Recognition of an ASCH domain-containing protein by a helical minibinder

The site on this ASCH domain-containing protein from Weeksella virosa posed a mixed chemical problem. Its loops and strands interspersed tyrosines and aliphatic side chains with carboxylates, so a partner had to cover nonpolar surface without stranding polar groups.

Target: MQTRNLLLPIKQEYYDQILAGTKKIETREVTYENMLTYCDADCDYIYTYDDGNIIPREYDTVTFMAKDREQMVVKVDKIKVFMLLDEETNKYEMKQDEYGLDYYPTVAEIHLAGIISK

Starting binder: MSENEKKAKFLVQIVGVAIENSDLSDKEKAYDLADMLEKIVNRFVSSDEDKEEIKREAVEDVNKMREKEGLPLFDFEEIRRLR

Modelled complex:
Amino acid sequence: MQTRNLLLPIKQEYYDQILAGTKKIETREVTYENMLTYCDADCDYIYTYDDGNIIPREYDTVTFMAKDREQMVVKVDKIKVFMLLDEETNKYEMKQDEYGLDYYPTVAEIHLAGIISK
Amino acid sequence: MSENEKKAKFLVQIVGVAIENSDLSDKEKAYDLADMLEKIVNRFVSSDEDKEEIKREAVEDVNKMREKEGLPLFDFEEIRRLR
């Protein structure tokens, strides 16, 4: 069975934190442009579980690329895709883009396990 | 489909999930859906027919979630009138 690998650029600072083991979760904003990378989706539709939560696209490993660093392959524990909650109100956080349109920030959390190669 | 229409479909789907999963009354959910769906389609969609279809699909998706929970379904024409 082929290993499903996600190839991601990352800043040196965060690369070093992952390598040191102090960063266990890499978080990315999910947008229209990258929804096929992080979500179980077709071009017109994002699939959800029965409770409405977004089904993540599955990967076995992630390969991080950073300037002046060798590629680092890290095992993926799991990926979660969700809208952010405001902890004080327990409501989904709503923000405005630069043109004034309200939107709900959506993130993918890539939960990292062990480094396979560096 | 144009990039703007694809973006609108993505955004209305996210809005539907966020609103339905919120701790709001059904009346508040209906008002928020009417408002947010209208803003999104007016921003990204040019054809009135496409705007209505995208909004209708978004309400249908919310109703699929509600049906699974045994909740009363939203009436699209009622949602339309709230905008």

All structures and binding outcomes were computed from models of the interface, not measured. The 83-residue binder laid its first helix across target Tyr32, Ile46, Met83 and Tyr104, with its second near Leu101 and its third near Asp50. Each candidate carried binder substitutions made on the baseline, the best design up to that point.

1. All told, the I14N, A18G candidate was predicted to bind far more strongly. In the first helix, Ile14 had rested on target Met83, whereas Asn14 lay against Tyr104 and hydrogen-bonded to its backbone. Gly18 only grazed target Met83, Tyr92 and Tyr104, which Ala18 had contacted. Removing the methyl may have let the amide approach, but neither substitution was tested alone. Both were carried forward.

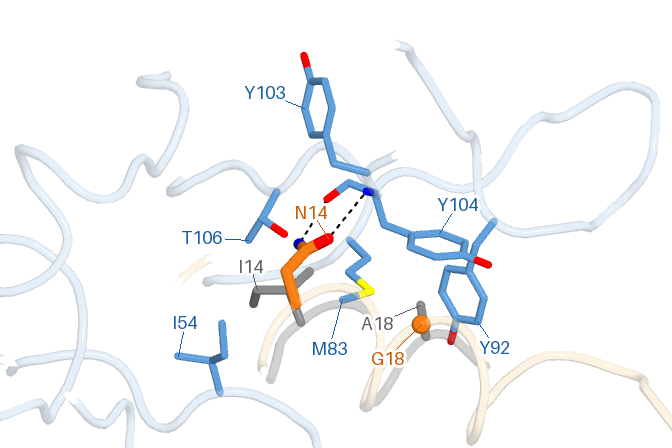
I14N and A18G near target Met83, Tyr92 and Tyr104, with old side chains gray, new ones orange and target residues blue. Dashes in these pictures mark polar contacts in a single prediction; only those that persist from model to model count as bonds in the text.

2. Consider F10E with I19T: predicted affinity fell far below the baseline. No reliable complex emerged. Binder Phe10 had covered target Val30, Thr31, Tyr32 and Ile46, while Ile19 merely brushed Tyr104. A carboxylate on that largely nonpolar patch was the likelier cause, though not an isolated one.

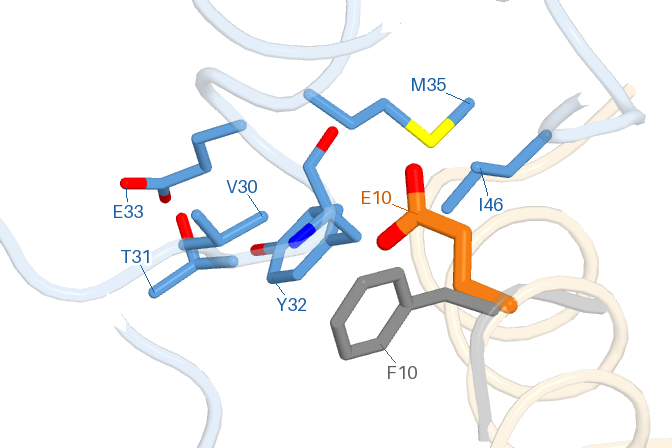
F10E, overlaid on the baseline pose, near target Val30, Tyr32 and Ile46.

3. Introducing Q13I and I40M brought a steep decline in predicted binding. The model could not place this binder with confidence. Gln13 had lain against target Tyr45 and Ile46 and hydrogen-bonded to the Ile46 backbone, which an isoleucine side chain cannot do. Second-helix Ile40 had scarcely reached target Leu101, and its share of the loss was unknown.

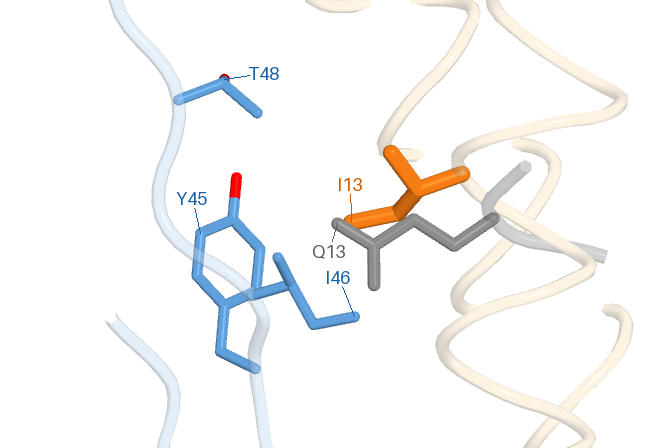
Q13I beside target Tyr45, Ile46 and Thr48.

4. The K7G, F44A candidate was expected to bind far more weakly. Its placement was uncertain. Binder Lys7 had leaned on target Tyr32, and second-helix Phe44 on Tyr99 and Leu101. Both truncations removed contact surface, and glycine may also have loosened the first helix.

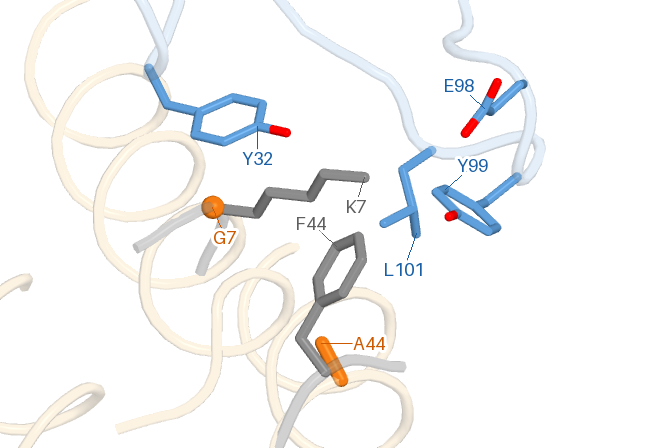
K7G and F44A, overlaid on the baseline pose, near target Tyr32, Tyr99 and Leu101.

5. With K7T and G18A, computed affinity was greatly lowered. No dependable pose was found. Threonine lacked the reach of the lysine that had met target Tyr32, and alanine restored a methyl facing Met83, Tyr92 and Tyr104. The starting design had accommodated that methyl, but alongside Ile14 rather than Asn14. Either substitution could have been responsible.

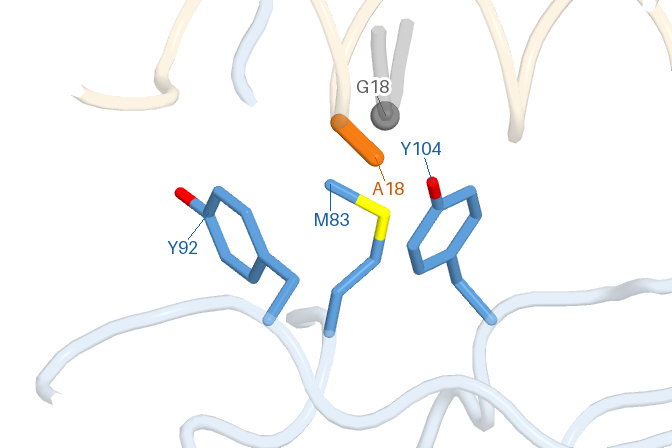
G18A facing target Met83, Tyr92 and Tyr104.

6. V15L produced a large drop in predicted binding. First-helix Val15 had skimmed target Asp102, Tyr103 and Tyr104; leucine skimmed only Tyr104, and binder Met36 lost Asp102. A new salt bridge from binder Asp23 to target Lys91 did not compensate. The longer side chain may have shifted how the helices sat.

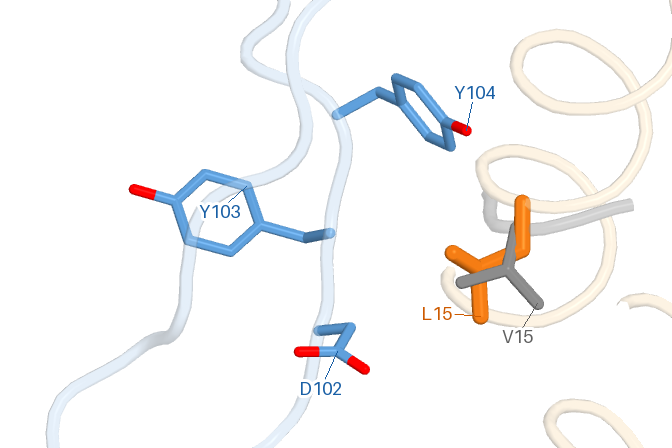
V15L beside target Asp102, Tyr103 and Tyr104.

7. The K6F, G18Y candidate was modelled as a far weaker binder. It found no convincing placement. Binder Lys6 had only grazed target Tyr32, while Gly18 had made light contact with Met83, Tyr92 and Tyr104. A phenol ring there plausibly caused crowding, although Phe6 may have contributed.

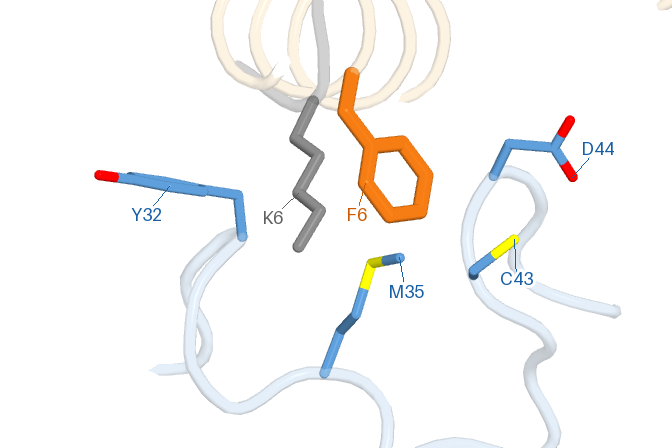
K6F, overlaid on the baseline pose, near target Tyr32, Met35 and Asp44.

8. For G18M alone, predicted affinity was sharply reduced. The complex again could not be modelled reliably. Even a flexible, nonpolar side chain was not accepted opposite target Met83, Tyr92 and Tyr104, suggesting that the baseline left little room there.

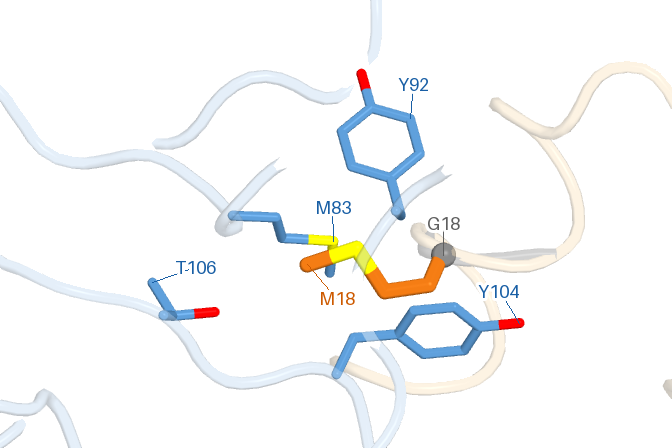
G18M, overlaid on the baseline pose, facing target Met83, Tyr92 and Tyr104.

9. Introducing V17L gave an improvement in predicted binding. First-helix Val17 had touched target Gly52 and Met83; leucine kept Met83 and reached Thr48 and Ile54, probably filling a nonpolar space more fully. Binder Glu3 and Lys7 also gained hydrogen bonds to target Tyr32 and Tyr99, respectively. Leu17 joined the baseline.

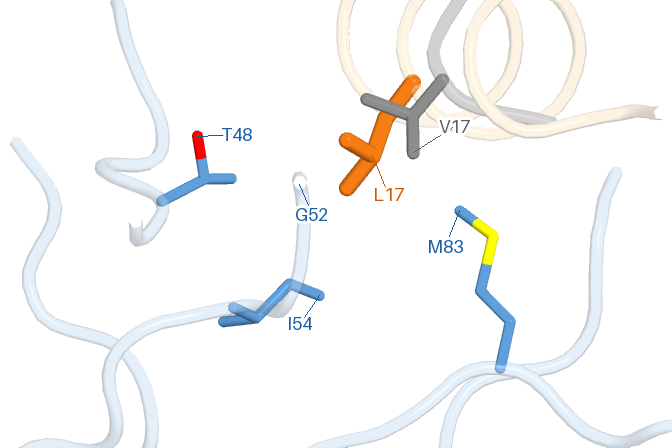
V17L among target Thr48, Gly52, Ile54 and Met83.

10. The D61I candidate was predicted to bind much more weakly. Old and new side chains in the third helix both lay against target Tyr45, but binder Gln13 lost its hydrogen bond to the Asp44 backbone. The contacts did not explain so large a decline.

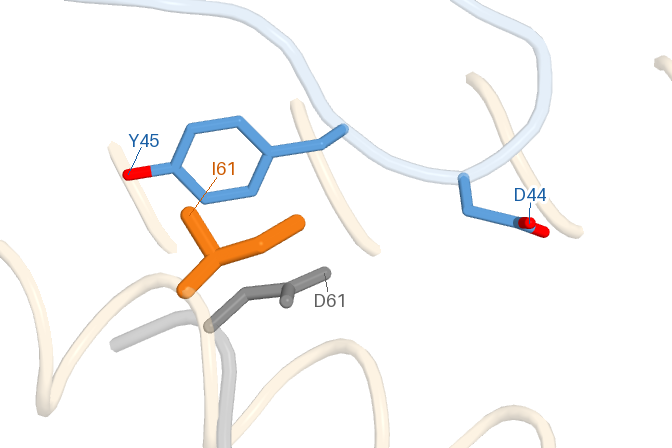
D61I beside target Asp44 and Tyr45.

11. With K7Y, computed affinity was neither appreciably raised nor lowered. Binder Lys7 had contacted target Tyr32 and hydrogen-bonded to Tyr99. Tyrosine lay against both rings and hydrogen-bonded to Asp97 instead, apparently an even exchange. The baseline kept lysine.

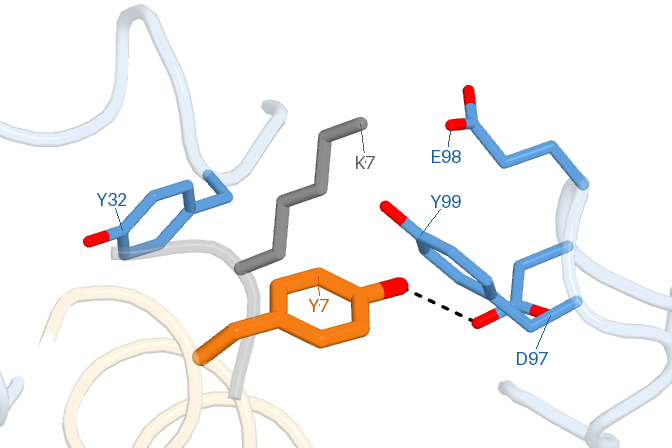
K7Y near target Tyr32, Asp97 and Tyr99.

12. E3K with V15G led to a marked decline in predicted binding. Near the start of the first helix, Lys3 still touched target Tyr32 but lacked the hydrogen bond of Glu3. Gly15 no longer reached target Asp102 or Tyr103, and binder Met36 lost Asp102, as it had with V15L. The two effects could not be separated.

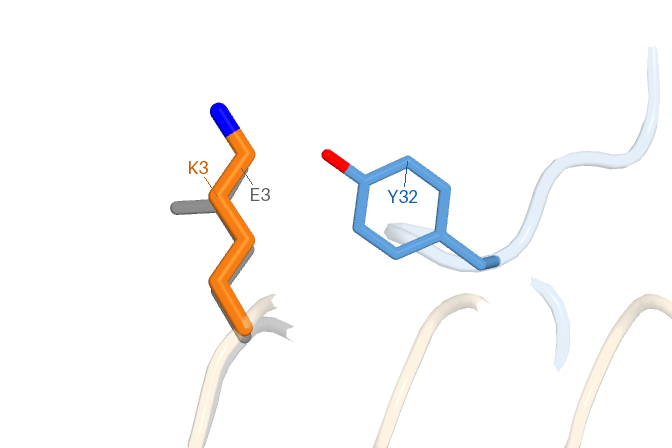
E3K beside target Tyr32.

13. The K7N candidate was expected to bind far less strongly. Asparagine still met target Tyr32 but lost the hydrogen bond to Tyr99, and binder Glu3 lost its bond to Tyr32. Since tyrosine had been tolerated, reach seemed to matter more here than positive charge.

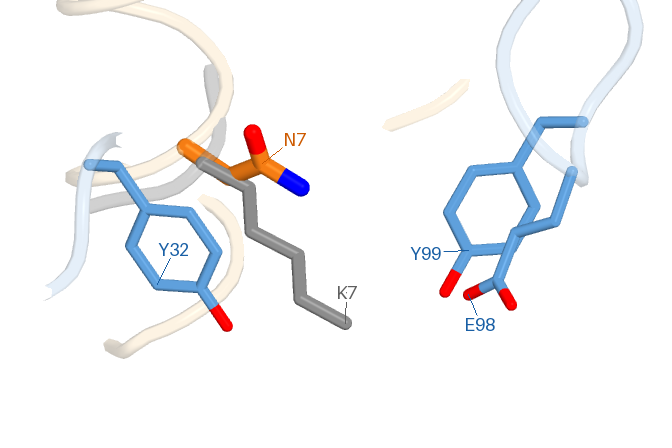
K7N near target Tyr32, Glu98 and Tyr99.

14. Consider F10L with Q13N: modelled affinity was lowered substantially. Binder Leu10 retained target Tyr32 and Met35 and added Cys43, but gave up Val30 and Thr31. Gln13 had hydrogen-bonded along the target backbone from Cys43 to Ile46; the shorter Asn13 kept only the bonds to Asp44 and Ile46. Either smaller side chain may have fitted less well.

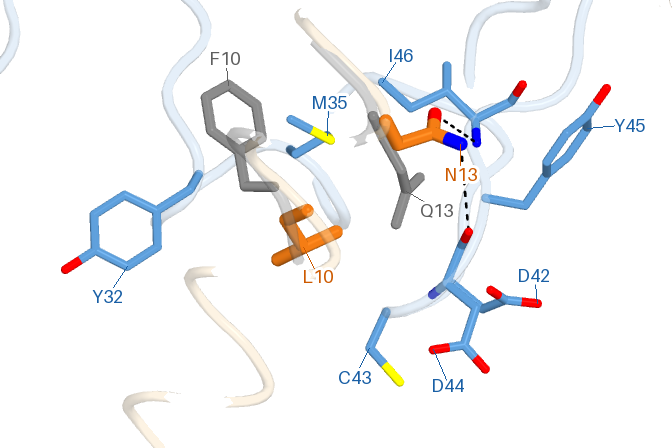
F10L and Q13N near target Tyr32, Met35, Cys43, Asp44 and Ile46.

15. Q13R brought a severe decline in predicted binding. Arginine still lay against target Tyr45 and Ile46 but made none of the backbone hydrogen bonds, and a new salt bridge from binder Lys68 to target Asp50 did not offset this. Together with Q13I and Q13N, the result suggested a need for both the amide and the length of glutamine.

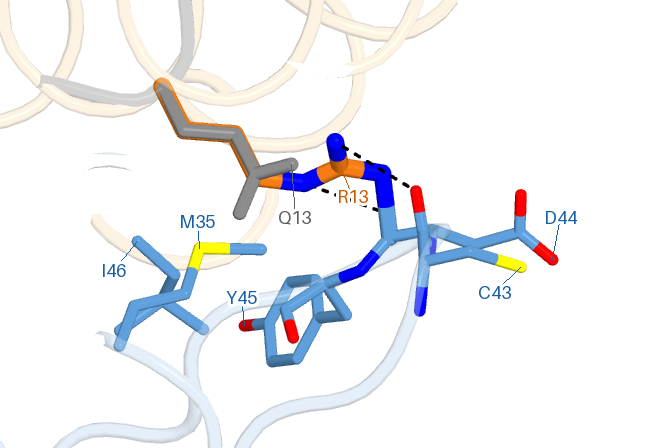
Q13R beside target Asp44, Tyr45 and Ile46.

16. The K9W, I19H candidate was predicted to bind far more weakly. In the first helix, Trp9 traded a salt bridge with target Asp44 for contact with Met35, Cys43, Asp44 and Tyr45 and a hydrogen bond to the Cys43 backbone. His19 hydrogen-bonded to target Tyr104, which isoleucine had only brushed. However, binder Asp61 and Lys64 lost target Tyr45, and Arg43 lost Leu101, so the new contacts may have displaced the other helices.

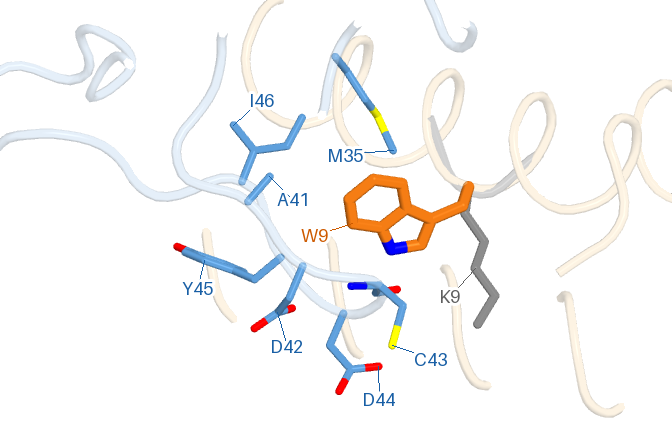
K9W near target Met35, Cys43, Asp44 and Tyr45.

17. With K9Y and N21M, predicted affinity was raised. Binder Tyr9 rested against target Asp44 in place of the salt bridge. Met21, further along the same helix, kept contact with target Tyr92 but gave up the hydrogen bond from Asn21 to the Gly52 backbone. Binder Phe10 regained target Ile46, and Leu17 exchanged Thr48 for Gly52. Better nonpolar fit may have outweighed the polar losses, though neither substitution could be credited alone. Both were kept.

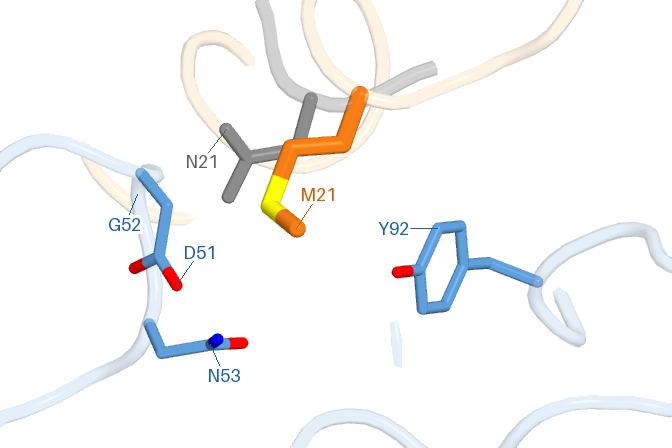
N21M near target Gly52 and Tyr92.

This last candidate was the best overall. Carrying K9Y, I14N, V17L, A18G and N21M, it had a confidently modelled interface and was predicted to bind far more strongly than the starting design.

Final binder: MSENEKKAYFLVQNVGLGIEMSDLSDKEKAYDLADMLEKIVNRFVSSDEDKEEIKREAVEDVNKMREKEGLPLFDFEEIRRLR

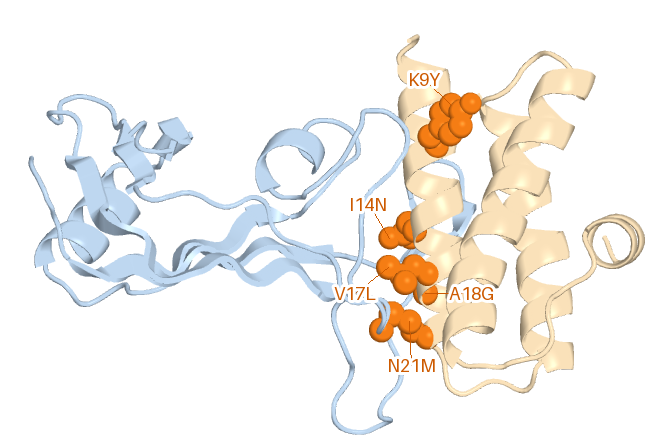
The final complex, with the target pale blue, the binder pale orange and side chains differing from the start as orange spheres.

The predictions favored a first helix that alternated nonpolar contact with amides bonded to the target backbone: Phe10 over target Val30, Tyr32 and Met35, Gln13 at Ile46, Asn14 at Tyr104, and Leu17 against Ile54 and Met83. They also favored glycine at binder position 18, valine at 15, a long side chain such as lysine or tyrosine at 7, and Tyr9 paired with Met21. In support, binder Arg43 and Phe44 covered target Tyr99 and Leu101, Asp61 met Tyr45, and Lys68 paired with Asp50. The predictions argued against bulk at binder position 18, leucine at 15, a short side chain at 7, isoleucine at 61 and replacement of Gln13, and, on the weaker evidence of paired substitutions, against giving up Phe10 or Phe44.